The starting design was a nanobody that sat against a Pseudomonadota thioredoxin, a small redox protein, using mainly its CDR3 loop and one face of its framework.

Target sequence: MISQLTSGNFDMAVRNAPGVHVIRFWAEWCHPCRVMQPMFEQAADELNRLVHFAEVNIDESPALANEFGVMSIPTMVVVRDGKPVARTVGALPKSAITQLAMSHLG

Starting design: DVQLVESGGGVVQPGGSLRLSCVASGYTVSGSHHGWYRQAPGKEREKVAHITEDGKTSYADSAKGRFTISRDESKNTVYLQMNSLRPEDTAAYYCRAVVDENGKLYWGQGTLVTVSS

Backbone model:
């Protein structure tokens, strides 16, 4: 399951939550975001019990995008126990998404 | 080289009006997405208004009925007309462009609006 994040739920869902969170920043107009979406969904299904997957729509939540310095989408940020630990820019295949998420477990 | 330069900010009294301009270079404003955003000191940046490539507009609840986004293709400029201004509209206002669908965002450097008695 992929959580839909806004400024209103971000603290409870990510900042104040334990564990590894992979957050994808996206928008409706973004073609590479659409290409990546099924692969992000597949990675979330595979790691559902181990990693929390989430998305931020940057047009609806510009403050979150600004807080993380997002200047191009898609961008993924990995947050572990409330702290950003990694980021990637650009669409990635499923195996790269799962490898990124798993490298921060444990 | 895409560049956006905002102007038109200033100090006005409550109830007043301002028109902000965002002059674009490096692309034509027709066929592109644009938005205005604002950030008050100590607050989060927030959406004010968007205009799509085909001219469809949308507004934050705080701006509806008072602000209008538009484009003037002959001047390659995007505008924000702000009427019935309130002290809570005080902020730096930023123009954002999305020139194509490849995911890159372009921002201007901002123009300051102060609404005070």
């Amino acid at each position: 399951m992929i959580s839909q994040l806004t400024s209103g739920n971000f603290d409870m869902a990510v900042r104040n939550a334990p564990g590894v969170h992979v957050i994808r920043f996206w928008a409706e107009w973004c073609h590479p975001c659409r290409v990546m979406q099924p692969m992000f969904e597949q990675a979330a299904d595979e790691l559902n019990r181990l990693v929390h997957f989430a998305e931020v729509n940057i047009d609806e939540s510009p403050a979150l995008a600004n807080e993380f310095g997002v200047m191009s989408i898609p961008t993924m940020v990995v947050v572990r126990d409330g702290k950003p630990v990694a980021r990637t820019v650009g669409a990635l295949p499923k195996s790269a998404i799962t490898q990124l998420a798993m490298s921060h477990l444990g | 080289d895409v560049q956006l330069v905002e102007s038109g900010g200033g100090v006005v009294q409550p109830g007043g009006s301002l028109r902000l301009s965002c002059v674009a270079s490096g692309y034509t404003v027709s066929g592109s997405h644009h938005g205005w955003y604002r950030q008050a000191p100590g607050k989060e940046r927030e959406k004010v208004a968007h205009i799509t490539e085909d001219g469809k507009t949308s507004y934050a609840d705080s701006a509806k009925g008072r602000f209008t986004i538009s484009r003037d293709e002959s001047k390659n400029t995007v505008y924000l007309q702000m009427n019935s201004l309130r002290p809570e509209d005080t902020a730096a206002y930023y123009c954002r462009a999305v020139v194509d669908e490849n995911g890159k965002l372009y921002w201007g450097q901002g123009t300051l609006v102060t609404v005070s008695s």

Numbering runs sequentially along each chain rather than by an antibody scheme, and residues belong to the binder unless marked as the target's. In CDR3, E101, G103 and L105 made backbone hydrogen bonds to target H31, I73 and M71, respectively. V98 and L105 rested against target W29, and R96 formed a salt bridge with target D59. From the framework, Y37 met target P62, E44 and R45 reached target S7 and A63, and W107 lay against target M71.

All structures and binding effects described here were computed with a model, not measured. Each variant was built on the best design so far, called the template, and compared with it.

## Variant 1: K56R, G103Y, L105I

With K56R, G103Y and L105I, predicted affinity rose sharply. Y103 kept glycine's backbone bond to target I73 and added a ring against target W29, C30, P32 and I73. I105 also kept its backbone bond, trading contact with target W29 for target S72, while position 56 stayed off the interface. Elsewhere, E101 lost its backbone bond and W107 shifted to target P62. Covering a nonpolar patch with tyrosine is a likely source of the gain, though no mutation was isolated. All three entered the template.

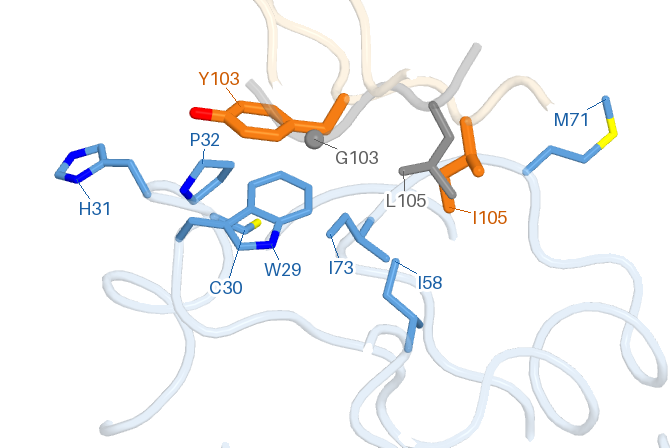
G103Y and L105I near target W29, P32, M71 and I73, with old side chains in gray, new ones in orange and target residues in blue. In every panel, a dashed line is a polar contact in that particular model; the text goes by what most predictions agree on, which may be fewer bonds.

## Variant 2: R96V, V98M, K104G

The combination of R96V, V98M and K104G ranked far worse and was dropped. The binder could no longer be placed reliably, so its new contacts are unknown. Valine cannot replace the salt bridge from R96 to target D59, and methionine may have been too long for the spot beside target W29.

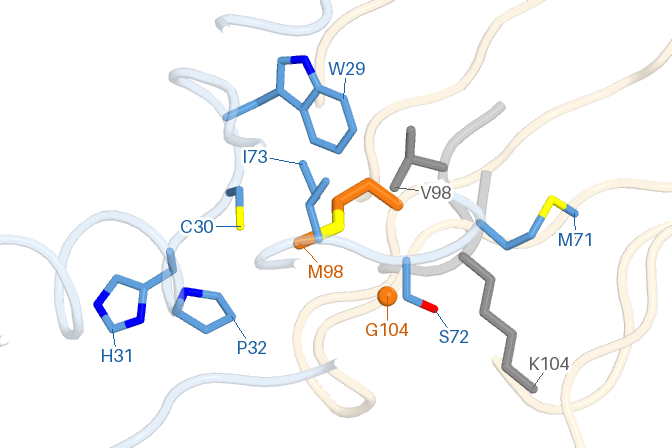
V98M and K104G with target W29, M71 and S72.

## Variant 3: H33Y, N102D, Y103Q

H33Y, N102D and Y103Q were predicted to destabilize the complex greatly, and the template stood. In it, both H33 and Y103 leaned on target W29. The variant had no dependable structure, but losing the broad ring at 103 could plausibly have uncovered that patch.

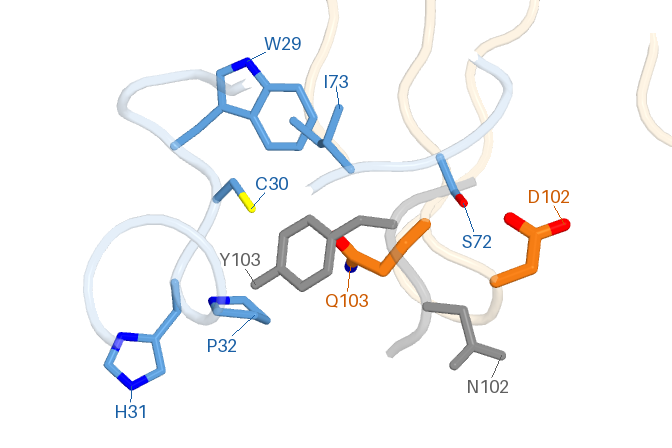
Y103Q and N102D beside target W29, P32, S72 and I73.

## Variant 4: H33P, N102T, I105L

Together, H33P, N102T and I105L were computed to be highly unfavorable and were not kept. P33 still met target W29, and T102, like asparagine, only grazed the target. L105 held the backbone bond but lost target S72, and W107 left target P62. With other contacts gained, these shifts do not readily explain so large a drop.

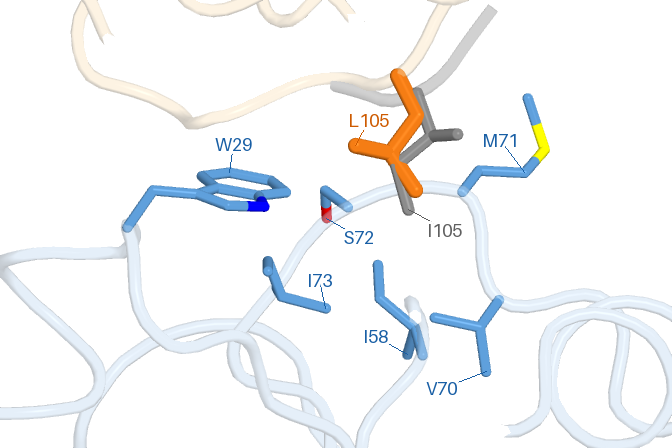
I105L among target I58, M71 and S72.

## Variant 5: H33N, N102L, I105V

Predicted affinity fell steeply with H33N, N102L and I105V, leaving the template unchanged. N33 stayed against target W29, and L102 remained peripheral. V105 retained target M71 but no longer reached target I58 or S72, suggesting that a side chain one carbon smaller underfilled the site.

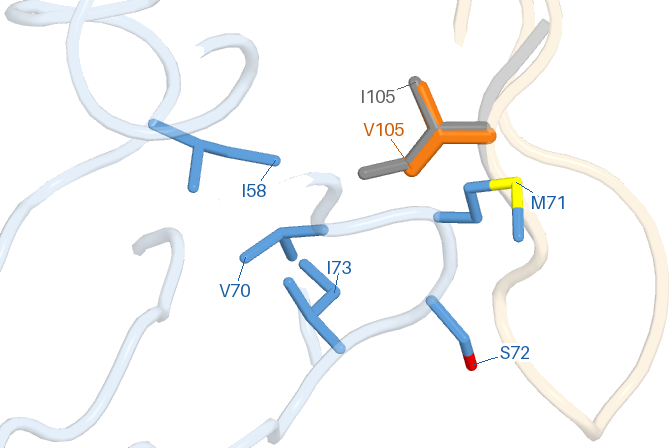
I105V with target I58, V70, M71 and S72.

## Variant 6: T28E, T52S, K104R

The variant carrying T28E, T52S and K104R ranked better and became the template. Positions 28 and 52 had no lasting target contact before or after, and R104 skimmed target M71 and S72 as lysine had. Elsewhere, H50 moved from target D59 to a hydrogen bond with target W29, K47 met target D59, and I105 lost target I58. The benefit may therefore have been indirect.

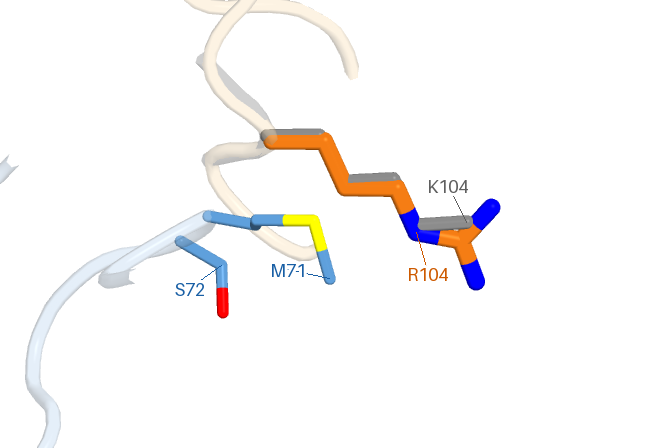
K104R next to target M71 and S72.

## Variant 7: R96L, V98L, I105L

R96L, V98L and I105L were predicted to be very harmful and were discarded. No trustworthy arrangement of the complex emerged. Leucine at 96 removed the charge that paired with target D59, while the other leucines may have fitted less neatly than the beta-branched residues they replaced.

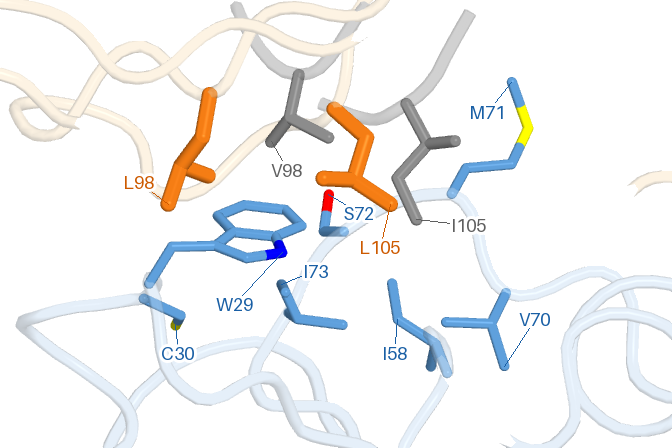
I105L and V98L near target W29, I58 and M71.

## Variant 8: R96N, Y103W, R104T

R96N, Y103W and R104T ranked far below the template, which stayed. N96 lost the salt bridge to target D59 and found no regular partner. W103 kept the backbone bond and still covered target W29, C30 and P32, but no longer nestled against target I73. T104 remained marginal. Both the missing charge and the altered ring fit could have contributed.

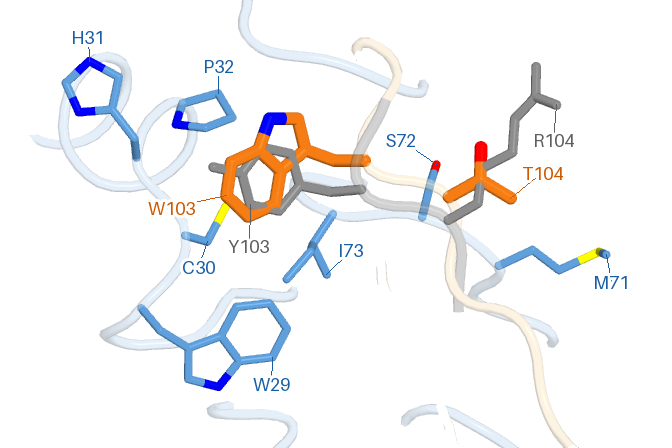
Y103W and R104T with target W29, P32, S72 and I73.

## Variant 9: R96G, V98I, N102S

A large fall in predicted affinity followed R96G, V98I and N102S, so none was retained. The binder's placement became uncertain. Glycine leaves nothing to pair with target D59, which seems a likelier cause than the change at peripheral N102, although extra bulk beside target W29 may also have mattered.

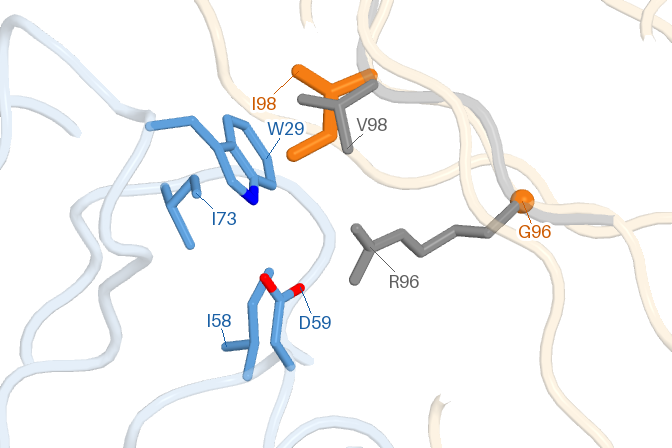
V98I and R96G laid onto the earlier design's pose, near target W29, I58 and D59.

## Variant 10: N102D, Y103F, I105L

N102D, Y103F and I105L were computed to be strongly unfavorable and were set aside. F103 reproduced the tyrosine's contacts, and D102 stayed at the rim. L105 exchanged target S72 for target I58, and W107 lost target P62, as in variant 4. Leucine may subtly change how the binder sits, but the contacts hardly account for the size of the loss.

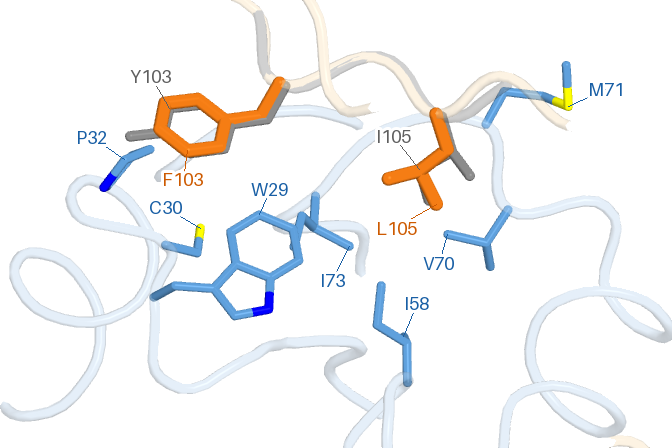
Y103F and I105L against target W29, P32, I58 and M71.

## Variant 11: N102F, Y103K, R104Y

Introducing N102F, Y103K and R104Y was predicted to destabilize the complex severely, and the template was kept. No clear binding mode remained. Lysine put a charge where tyrosine had covered the nonpolar patch around target W29 and P32, and the new rings on either side apparently could not compensate.

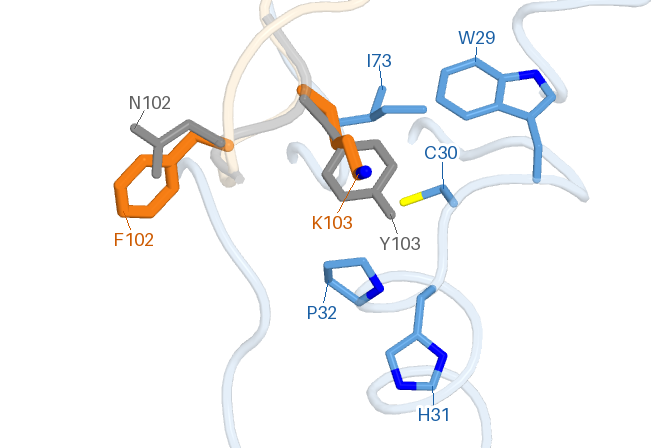
Y103K and N102F near target W29, P32 and I73.

## Variant 12: R96G, Y103H, I105V

R96G, Y103H and I105V ranked much worse and went no further. The modelled complex was too uncertain to interpret. The mutations removed the salt bridge to target D59 and shrank the side chains facing target W29 and M71, so several anchors may have weakened at once.

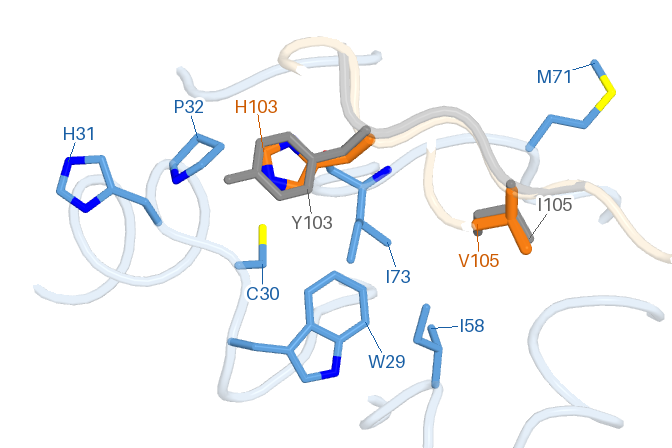
Y103H and I105V superimposed on the earlier design's pose, with target W29, P32, M71 and I73.

## Variant 13: H33I, R104L, I105H

Predicted affinity dropped far below the template's with H33I, R104L and I105H, and the set was rejected. The variant found no convincing position on the target. Polar histidine may be a poor substitute for isoleucine against target M71, though replacing H33 beside target W29 could also have been costly.

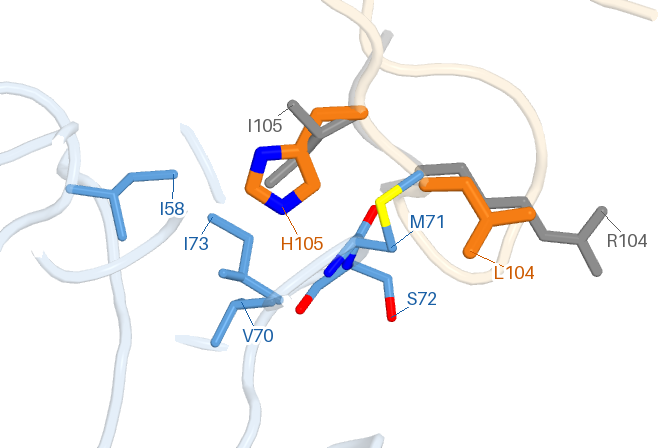
I105H and R104L beside target I58, M71 and S72.

## Variant 14: Y103F, R104S

The pair Y103F and R104S ranked worse and was not adopted. F103 had the same partners as tyrosine, and S104 brushed target M71 and S72 as arginine had. The contacts thus offer no explanation, though the tyrosine hydroxyl or the arginine charge may have been useful.

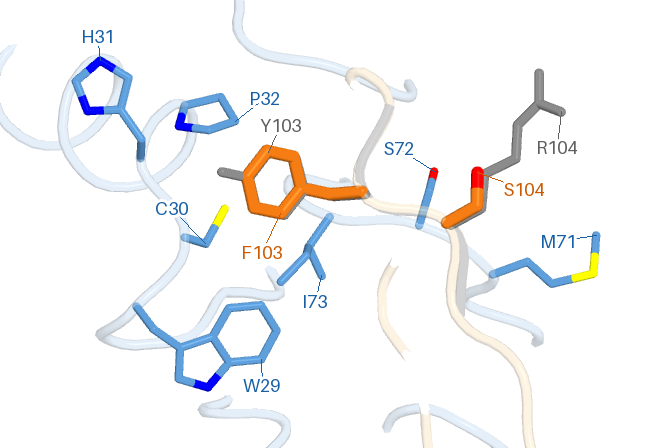
Y103F and R104S with target W29, P32, M71 and S72.

## Variant 15: S32A, D100A

S32A and D100A were predicted to be helpful, and both joined the template. Neither position touched the target consistently, before or after. However, R96 gained a hydrogen bond to the backbone of target I58, and I105 regained contact with that residue. The alanines may have let the loops settle into a better fit.

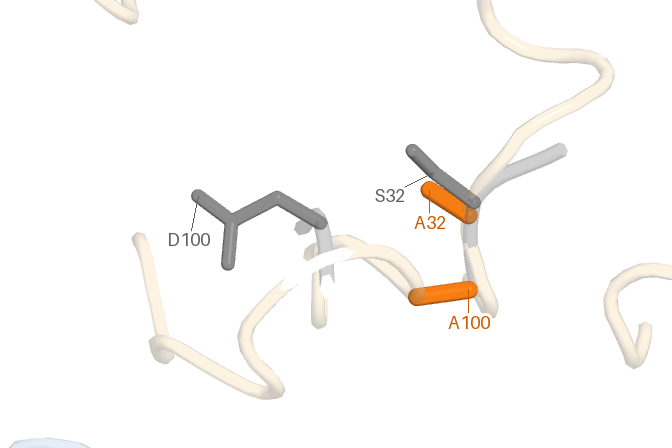
S32A and D100A, with no target residue close enough to be drawn.

## Variant 16: V98Y, Y103F, I105L

V98Y, Y103F and I105L were computed to be very unfavorable, so the template held. New contacts could not be assigned with confidence. Tyrosine at 98 may have crowded target W29, where valine had fitted, but the other two mutations had already appeared in poorly ranked variants.

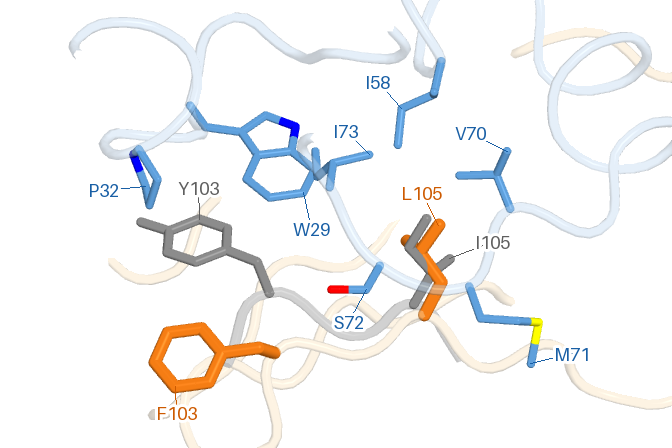
I105L and Y103F near target W29, I58, M71 and I73.

## Variant 17: H33L, N102T, I105F

With H33L, N102T and I105F, the design ranked far worse and did not replace the template. Its position on the target was unresolved. Phenylalanine may have been too bulky for the space among target I58, M71 and S72, and leucine removed the histidine ring beside target W29.

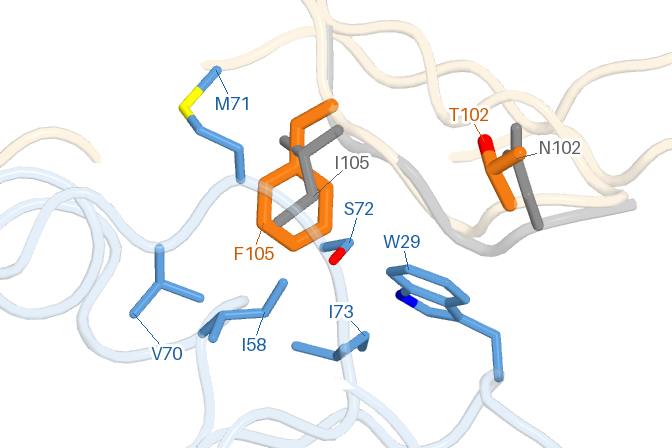
I105F and N102T with target I58, M71, S72 and I73.

## The final design

The best design overall was variant 15, carrying T28E, S32A, T52S, K56R, D100A, G103Y, K104R and L105I. It ranked far better than the start, and its interface was predicted with confidence.

Final sequence: DVQLVESGGGVVQPGGSLRLSCVASGYEVSGAHHGWYRQAPGKEREKVAHISEDGRTSYADSAKGRFTISRDESKNTVYLQMNSLRPEDTAAYYCRAVVAENYRIYWGQGTLVTVSS

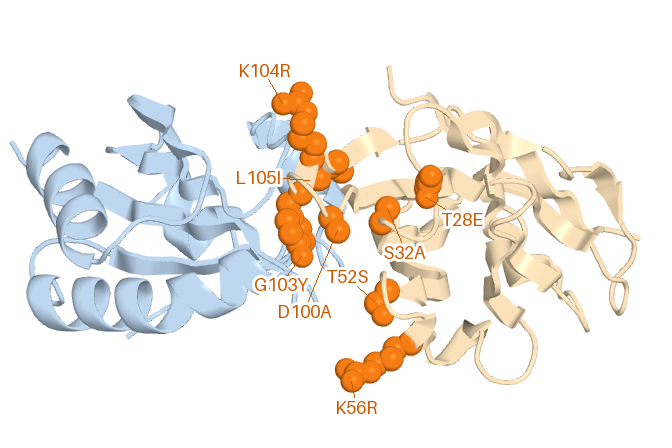
The whole final complex, with the target in pale blue, the binder in pale orange and side chains that differ from the start as orange spheres.

## What this target wants

Because mutations always came in groups, preferences at single positions are inferences. The predictions favored three CDR3 anchors: tyrosine at 103 over target W29, C30, P32 and I73; isoleucine at 105 against target I58, M71 and S72; and arginine at 96 paired with target D59. Backbone hydrogen bonds from 103 and 105 tied the loop to target I73 and M71.

Around these anchors, the favored design surrounded target W29 with H33, H50 and a compact V98, while framework residues Y37, R45, K47 and W107 covered the region of target D59 and P62. Further predicted gains came from mutations at or beyond the rim, including the alanine pair at 32 and 100.

The predictions argued against removing the charge at 96, enlarging V98, or replacing H33 or N102, although N102 made little contact and may simply have shared in other mutations' losses. Even close substitutes, such as phenylalanine at 103 and leucine or valine at 105, appeared only in variants that ranked below their template. The predictions thus favored keeping the anchors' exact shape and charge, and varying the positions around them.